A binder that lies along a β-strand has to solve two chemical problems at once. Backbone amides that give up water need new hydrogen-bond partners, and the side chains projecting from either face of the strand must suit their surroundings. The site on this NAD(P)H-dependent oxidoreductase from Nostoc sp. posed both problems, with a strand flanked by helices and loops. All structures and binding effects described here were inferred by computation, and none was measured.

Target sequence: MPHFTPELDGDTLPTSVRDWRAVLEKYDGVIISTPEYAYGMPGVLKNALDWIVSSGELVGKPVATISASPSELGGSKAHASLVLTLTALAANLVEGGSVTISFIGKKLNANGELTDLNTVQSLKFLLDALVRGIIDNRK

Starting minibinder, 67 residues: SRIVPFSMEVGGPRILFVSTVRDVEELEEFFNIIESLMSSVDVSEEQKEYFKKKRREDLEAMERLDQ

Co-folded model of the target and the binder:
């Protein structure tokens, strides 16, 4: 996906951007998970979100957010920045739909299963909140 | 780093999971989080098989890129 360029946002829309917009539009709700790079979301994620400002595929759409990192803060700074960007996109950020996972590497067993009960319950709550938000959005 | 999608159906609702991953470790974490979410609800056997296939294919593709 190319860098966001206002000049390309029209009849010359890149194919990768058209496909990205089409994918977002197909779904009733979205979960966005982000790592934290230098206290922010990855540049490629921000760029993908820049491309939907004008087209509005997330406007009113139920969205939940996850951050995970090996650190104590669990990517909370990248998470906060993501929420601000999604708010500017007019996404329906569902209540209870935000989870920060600290020390992610220590919360996985040898089979890759999440074993931390608080994290498992928070993720369940997030998914339930998103599903409820989708149902409510249908009226 | 790259954007990785995964789709899931929970009853009627269709949900897109999206993350940005830079390496195999972050991709494993992405799929482990998805697996935890899927375990919290009833999903079809087709959804479970799709998860296993997508996880395998994406991990194999990421390993080729890390060379």
């Amino acid at each position: 996906m190319p860098h966001f360029t206002p000049e390309l946002d029209g009849d010359t829309l890149p194919t990768s951007v058209r496909d990205w917009r089409a994918v977002l539009e197909k779904y009733d709700g979205v979960i966005i998970s982000t790592p934290e790079y230098a206290y922010g979301m990855p540049g490629v994620l921000k760029n993908a979100l820049d491309w939907i400002v004008s087209s509005g595929e997330l406007v009113g759409k139920p969205v939940a957010t996850i951050s995970a990192s090996p650190s104590e803060l669990g990517g909370s700074k990248a998470h906060a920045s993501l929420v601000l960007t999604l708010t500017a996109l007019a996404a329906n950020l569902v209540e209870g739909g935000s989870v920060t996972i600290s020390f992610i590497g220590k919360k996985l067993n040898a089979n890759g299963e999440l074993t931390d009960l608080n994290t498992v319950q928070s993720l369940k709550f997030l998914l339930d909140a998103l599903v409820r938000g989708i149902i409510d959005n249908r009226k | 780093s790259r954007i990785v999608p995964f789709s899931m159906e929970v009853g009627g609702p269709r949900i897109l999971f999206v993350s940005t991953v830079r390496d195999v470790e972050e991709l494993e974490e992405f799929f482990n989080i998805i697996e935890s979410l899927m375990s919290s609800v009833d999903v079809s056997e087709e959804q479970k098989e799709y998860f296993k296939k997508k996880r395998r294919e994406d991990l194999e593709a990421m390993e080729r890129l890390d060379q």

In the starting model, the binder's second strand paired with the target's backbone from Asp28 to Ser33, while its first strand and first helix covered neighboring surfaces. A script chose the edits, always applying them to the best design so far.

Trial 1 made the edits P13E, T20V, E29N and V41G. The binder's Pro13 had rested on target Ile134, Thr20 on Pro42 and Val44, Glu29 on Ile104, and Val41 on Leu127. Predicted binding was improved, and all four edits were carried forward. Glu13 formed a salt bridge with target Arg138, despite lying near the like-charged Asp28, and Val20 added a contact with Pro35. Asn29 stayed on Ile104, while Gly41 only grazed Leu127. Valine has threonine's shape with a methyl in place of the hydroxyl, which plausibly suited this nonpolar patch, although no single edit could be credited.

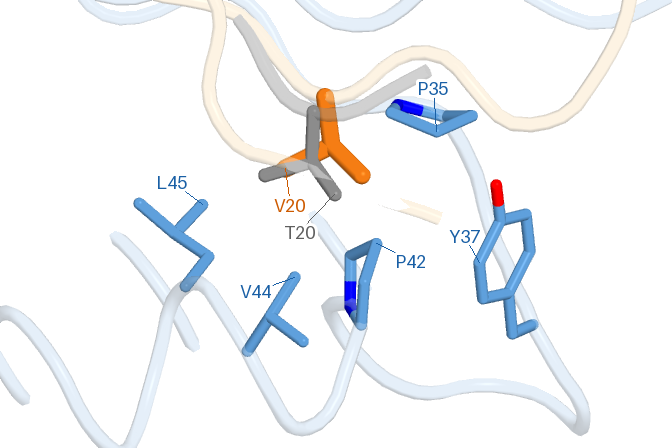
T20V among target Pro35, Pro42, Val44 and Leu45, with the old side chain in gray, the new one in orange and target residues in blue. Throughout, dashed lines are the polar contacts of just the one model drawn; only those that persist from model to model count as bonds in the text.

Trial 2 combined F17I, N32G and S40A. On the binder's second strand, Phe17 had touched target Ile31 and Ser33. In its first helix, Asn32 had met target Leu108 and hydrogen-bonded to the Gly112 backbone, and Ser40 had met Lys124. The variant was expected to be a stronger binder and became the best design so far. Ile17 retained Ile31, Ala40 retained Lys124, and Gly32 gave up the hydrogen bond. Elsewhere, binder Met8, Val18 and Leu37 gained contacts with target Leu127, Ile32 and Ile31, respectively. Smaller side chains may have let the surfaces settle together, helped by isoleucine's preference for strands and alanine's for helices.

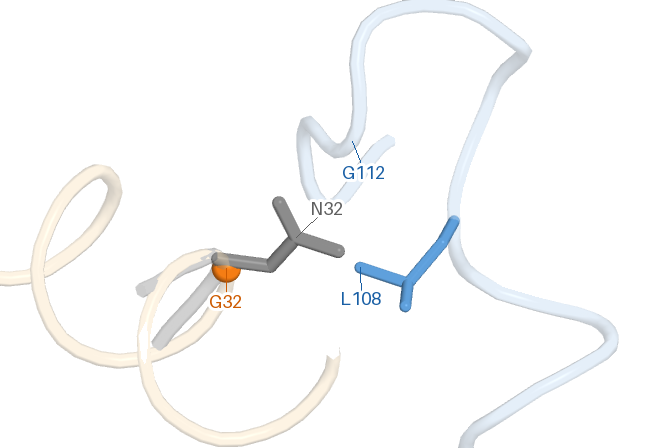
N32G beside target Leu108 and Gly112.

Trial 3 introduced E13Q, S19G, I34V and S36A. Binder Glu13 had paired with target Arg138, Ser19 had hydrogen-bonded to the Ser33 backbone, and Ser36 had touched Leu114; Ile34 had no consistent partner. Predicted binding was essentially unchanged, and the edits were not kept. Gln13 hydrogen-bonded to Arg138, and Ala36 still met Leu114. Gly19 lost the serine's bond, but binder Val20 gained a backbone bond to Ser33, perhaps in compensation.

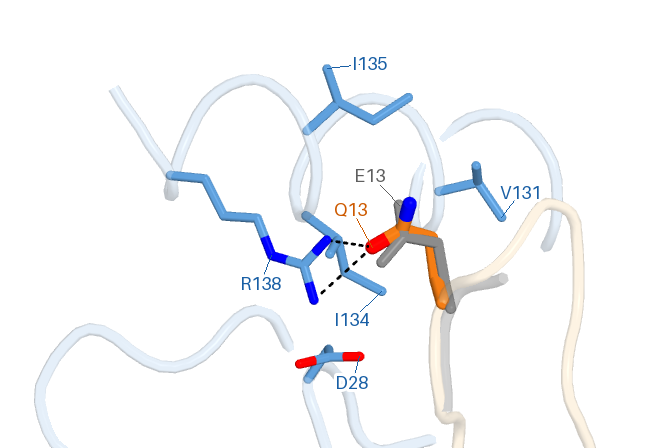
E13Q near target Asp28, Ile134 and Arg138.

Trial 4 tested L16A, V21M, G32A and L37M. Binder Leu16 had lain against target Val23 and Tyr27, and Leu37 against Ile31 and Leu123. Val21 had only brushed target Tyr37, as Gly32 had the loop around Gly112. The modelled interface deteriorated, so the edits were dropped. Ala16 preserved the backbone pairing but no longer reached Val23. Ala32 met Leu108, Met37 added Leu127, and Met21 stayed peripheral. Lost nonpolar burial at position 16 was a reasonable suspect, and the added contacts evidently did not rescue the set.

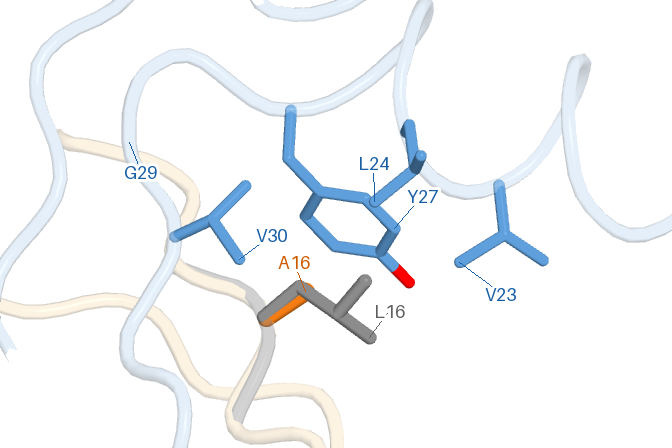
L16A alongside target Val23, Leu24 and Tyr27.

Trial 5 brought I17Y, S19T, V20M and E25V. Binder Ile17 had contacted target Ile31, Ser19 had bonded to Ser33, Val20 had sat among Pro42, Val44 and Leu45, and Glu25 had skimmed Pro70. The combination was computed to be unfavorable and was discarded. Tyr17 and Thr19 both hydrogen-bonded to Ser33, Met20 exchanged Leu45 for Tyr37, and Val25 made no lasting contact. The contacts that binder Met8, Val18 and Leu37 had gained in trial 2 disappeared, suggesting that renewed bulk on the strand undid the closer fit.

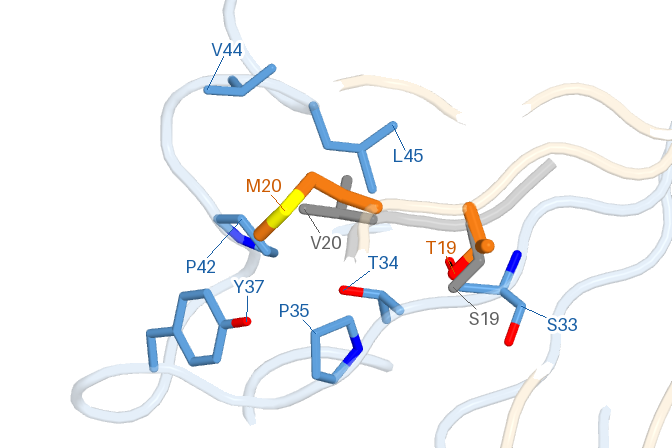
V20M and S19T with target Ser33, Tyr37, Pro42, Val44 and Leu45.

Trial 6 applied R14I, I15P, R22Q and S36D. Binder Arg14 had made backbone bonds to target Asp28 and Gly29 and a salt bridge with Asp28, while Ile15 had nestled among Ile31, Leu130 and Ile134. Arg22 had touched target Tyr37, and Ser36 Leu114. Predicted binding was greatly reduced, and nothing was kept. The variant could not be placed reliably on the target, so its contacts were unknown. Proline lacks an amide hydrogen and restricts the backbone, so distortion of the pairing strand was a likely contributor.

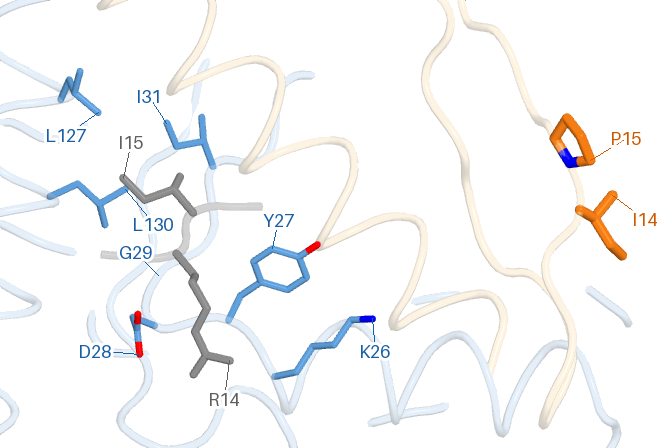
R14I and I15P, overlaid on the earlier design's pose, near target Asp28, Gly29, Ile31 and Leu130.

Trial 7 made the edits L16H, I17E and I33V. Binder Leu16 had covered target Val23 and Tyr27, Ile17 had covered Ile31, and Ile33 had reached from the helix to Ile66 and Ile101. This design was expected to be a far weaker binder and was set aside. No dependable bound arrangement emerged. Adjacent strand residues point in opposite directions, so histidine and glutamate probably put polar groups against nonpolar surfaces on both faces, where shedding water would be costly.

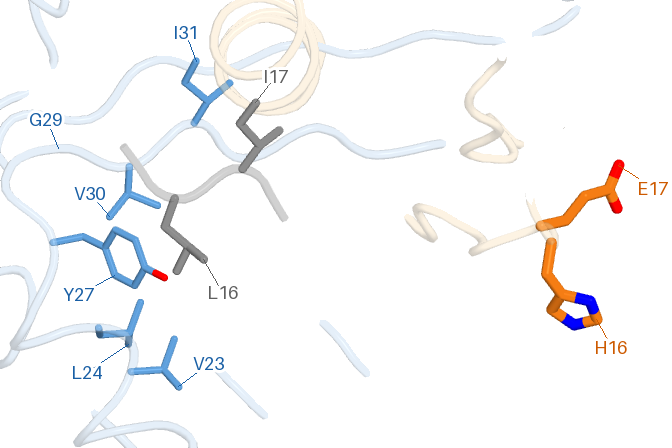
L16H and I17E, overlaid on the earlier design's pose, near target Val23, Tyr27 and Ile31.

Trial 8 changed the binder's helices with I33F, L37R, A40P and R55M. Ile33 had met target Ile66 and Ile101, Leu37 had met Ile31 and Leu123, and Ala40 had met Lys124; Arg55 had lightly touched Asn111 and Gly112. The modelled interface deteriorated sharply, and the edits were rejected. The binder shifted, with Phe33 now on target Leu114 and Leu123, Arg37 on Val120, and Pro40 and Met55 disengaged. Binder Arg14 lost its backbone bond to Gly29. Extra bulk, a charge in a nonpolar site and a proline in a helix could each have contributed.

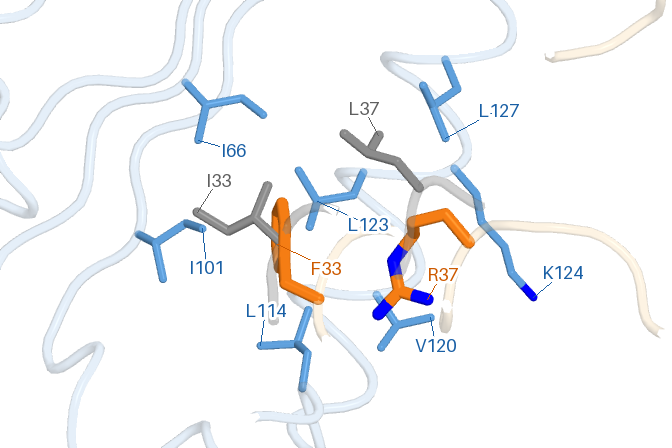
I33F and L37R among target Ile66, Ile101, Leu114, Val120 and Leu123.

Trial 9 combined I17T, E26D and L37Q. Binder Ile17 and Leu37 had converged on target Ile31, with Leu37 also touching Leu123. Glu26 had lain against target Pro35 and Tyr37, hydrogen-bonding to the latter. Predicted binding was reduced, leaving the best design so far in place. Thr17 still touched Ile31, Asp26 kept only the hydrogen bond, and Gln37 made just glancing contacts. More polar side chains probably covered the hydrophobic surface around Ile31 less well.

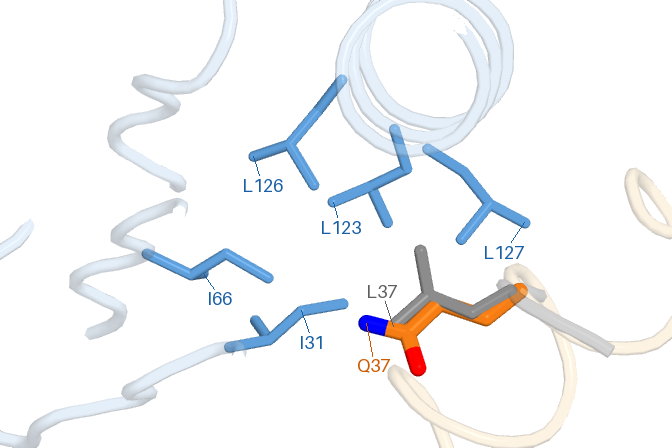
L37Q near target Ile31, Ile66, Leu123 and Leu127.

Trial 10 tested S19A, V20F and R22L. Binder Ser19 had bonded to target Ser33, Val20 had occupied the patch of Pro42, Val44 and Leu45, and Arg22 had leaned on Tyr37. The set was computed to be unfavorable and was not retained. Ala19 lost the hydrogen bond, Phe20 lost Pro42, and Leu22 stayed on Tyr37. Since trial 3 had tolerated losing the serine, a poorly fitting ring at position 20 was a plausible cause, though here no replacement backbone bond appeared either.

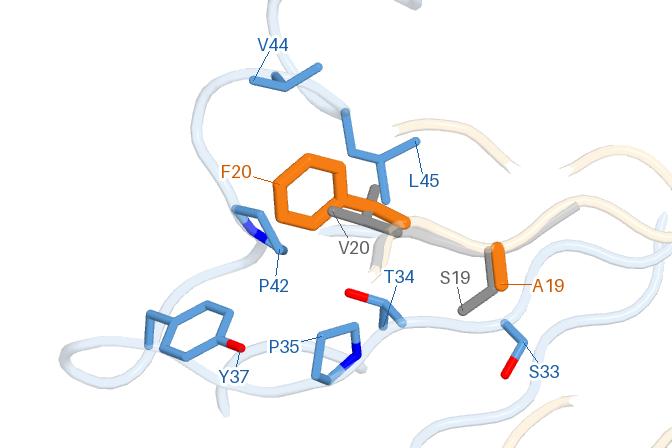
V20F and S19A beside target Ser33, Pro42, Val44 and Leu45.

Trial 11 introduced A40L, G41D and R55V. Binder Ala40 had adjoined target Lys124, while Gly41 had been in faint contact with Leu127, and Arg55 with Asn111 and Gly112. The variant was expected to be a much weaker binder and was dropped. Leu40 added Leu127, but Asp41 and Val55 found no regular partner. Binder Ser36 lost target Leu114 and Leu37 lost Ile31, so the larger residues at 40 and 41 may have disturbed the seating of the helix.

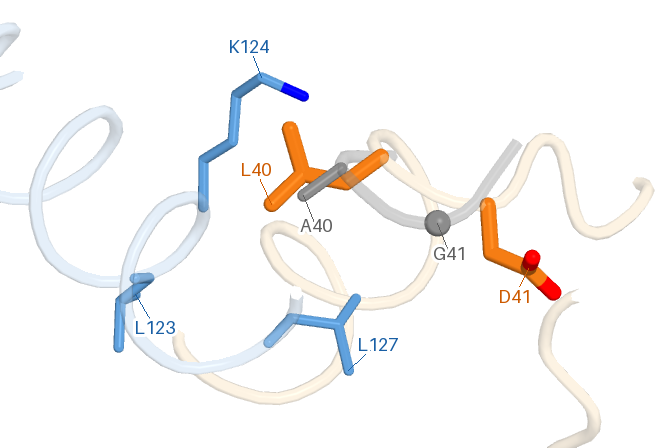
A40L and G41D next to target Leu123, Lys124 and Leu127.

Trial 12 applied I15P, V20L, L37Y and A40G. Binder Ile15 had touched target Ile31, Leu130 and Ile134, Val20 the patch around Val44, Leu37 both Ile31 and Leu123, and Ala40 Lys124. Predicted binding was severely reduced, and the edits were discarded. The model offered no trustworthy placement from which to read contacts. Proline at 15 had now accompanied this result twice, consistent with a disrupted strand, although it was never tested alone.

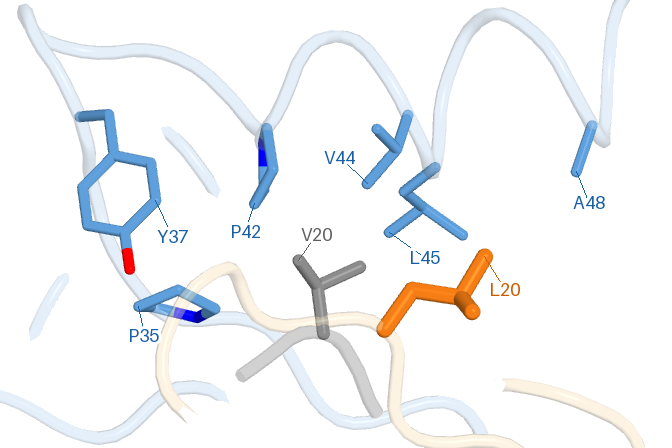
V20L among target Pro35, Pro42, Val44 and Leu45.

Trial 13 altered the binder's first strand with I3L, M8S and V10R. Ile3 had contacted target Val44, Met8 Leu127, and Val10 both Leu127 and Val131. The edits were computed to be strongly unfavorable and were not kept. Leu3 added Leu45 and Arg10 formed a salt bridge with target Asp128, but Ser8 disengaged and the binder moved, taking its Ile15 off target Ile134. Met8's contact had been lost in trial 1 without a net penalty, so a broader disturbance of this strand's nonpolar packing seemed a likelier cause than that loss alone.

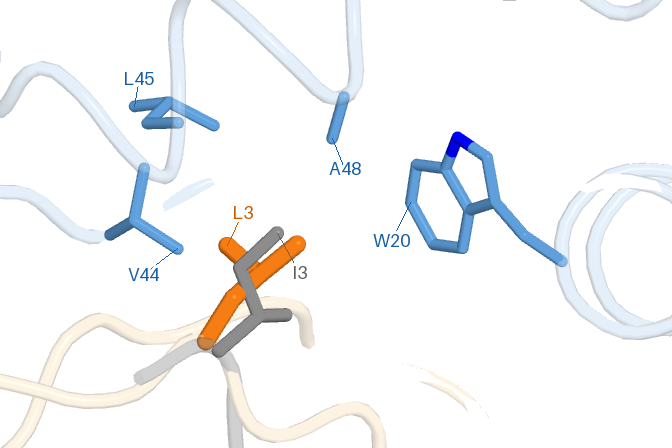
I3L near target Trp20, Val44, Leu45 and Ala48.

Trial 14 brought S1Q, S7P, E13Q and V18I. Binder Ser1 had brushed target Tyr37 and Val44, Ser7 had met Tyr27, Glu13 had paired with Arg138, and Val18 had touched Trp20 and Ile32. Predicted binding was about the same, so the best design so far stood. Gln1 reached Val44, Pro7 stayed on Tyr27, and Gln13 again hydrogen-bonded to Arg138. Ile18 lost Trp20 but preserved Ile32 and the backbone pairing. This proline lay outside the pairing strand, which may explain why it was tolerated.

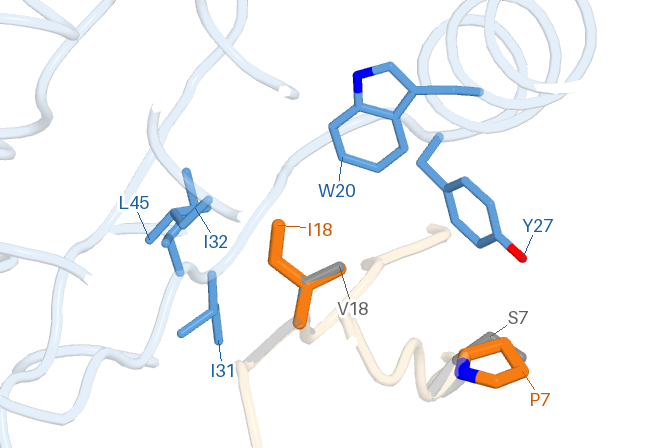
V18I and S7P with target Trp20, Tyr27, Ile31 and Ile32.

Trial 15 combined S1N, E28R and E35H. Binder Ser1 had skimmed target Tyr37 and Val44, Glu28 had skimmed Leu108, and Glu35 had sat near the like-charged Glu113. The set was computed to be roughly neutral and was not adopted. Asn1 and Arg28 remained marginal, while His35 lay against Glu113. Removing the apparent repulsion brought no net gain, perhaps because water already screened these charges.

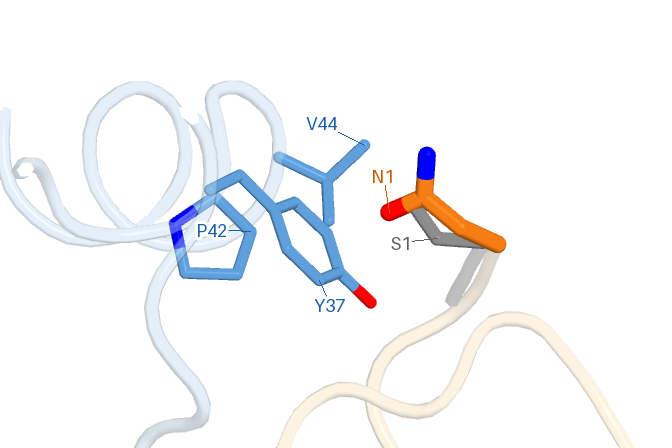
S1N near target Tyr37, Pro42 and Val44.

Trial 16 tested V18T, S19Y and R22V. Binder Val18 had contacted target Trp20 and Ile32, Ser19 had bonded to Ser33, and Arg22 had rested on Tyr37. The modelled interface deteriorated, and the edits were dropped. Thr18 kept Trp20 and its backbone bonds but lost Ile32, Tyr19 hardly engaged Ser33, and Val22 retained Tyr37. A hydroxyl in nonpolar surroundings at 18, or an awkwardly large ring at 19, could have been responsible.

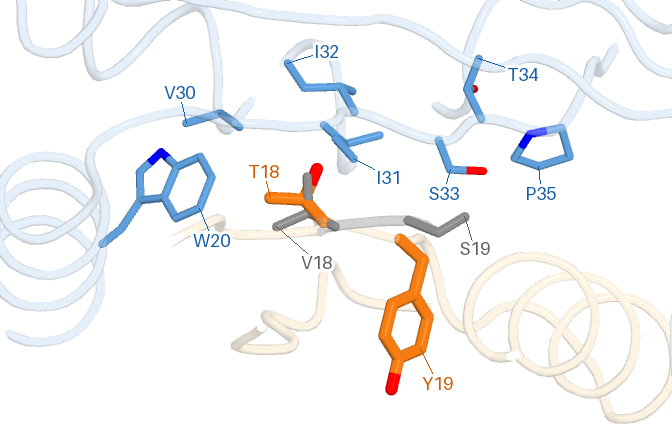
V18T and S19Y beside target Trp20, Ile31, Ile32 and Ser33.

The best design overall came from trial 2. It carried P13E, F17I, T20V, E29N, N32G, S40A and V41G, had a confidently modelled interface, and was expected to be a stronger binder than the start.

Final sequence: SRIVPFSMEVGGERILIVSVVRDVEELENFFGIIESLMSAGDVSEEQKEYFKKKRREDLEAMERLDQ

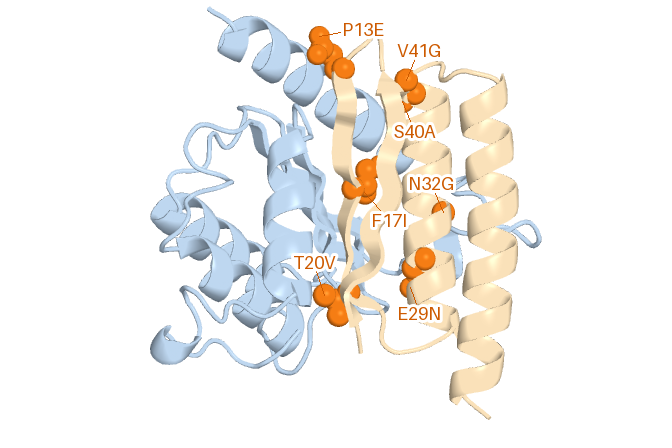
The whole final complex, with the target in pale blue, the binder in pale orange and side chains that differ from the start as orange spheres.

Because the edits came in groups, the preferences of individual positions remained inferences. The predictions favored an uninterrupted binder strand whose positions 14, 16 and 18 paired with the target backbone between Asp28 and Ser33. Along it they favored branched aliphatic side chains: Ile15 and Ile17 against target Ile31, Leu16 against Val23 and Tyr27, valine or isoleucine at 18, and a compact Val20 by Pro42 and Val44. Nonpolar support came from binder Met8, Val10, Ile33 and Leu37, with small residues at 32, 40 and 41. Among the polar contacts, binder Arg14 met target Asp28, binder Glu26 met Tyr37, and either glutamate or glutamine at 13 suited Arg138. The predictions disfavored sets that put proline in the pairing strand, polar or charged groups in the nonpolar positions, or extra bulk at 17, 20, 40 and 41, even when a new hydrogen bond or salt bridge came with them.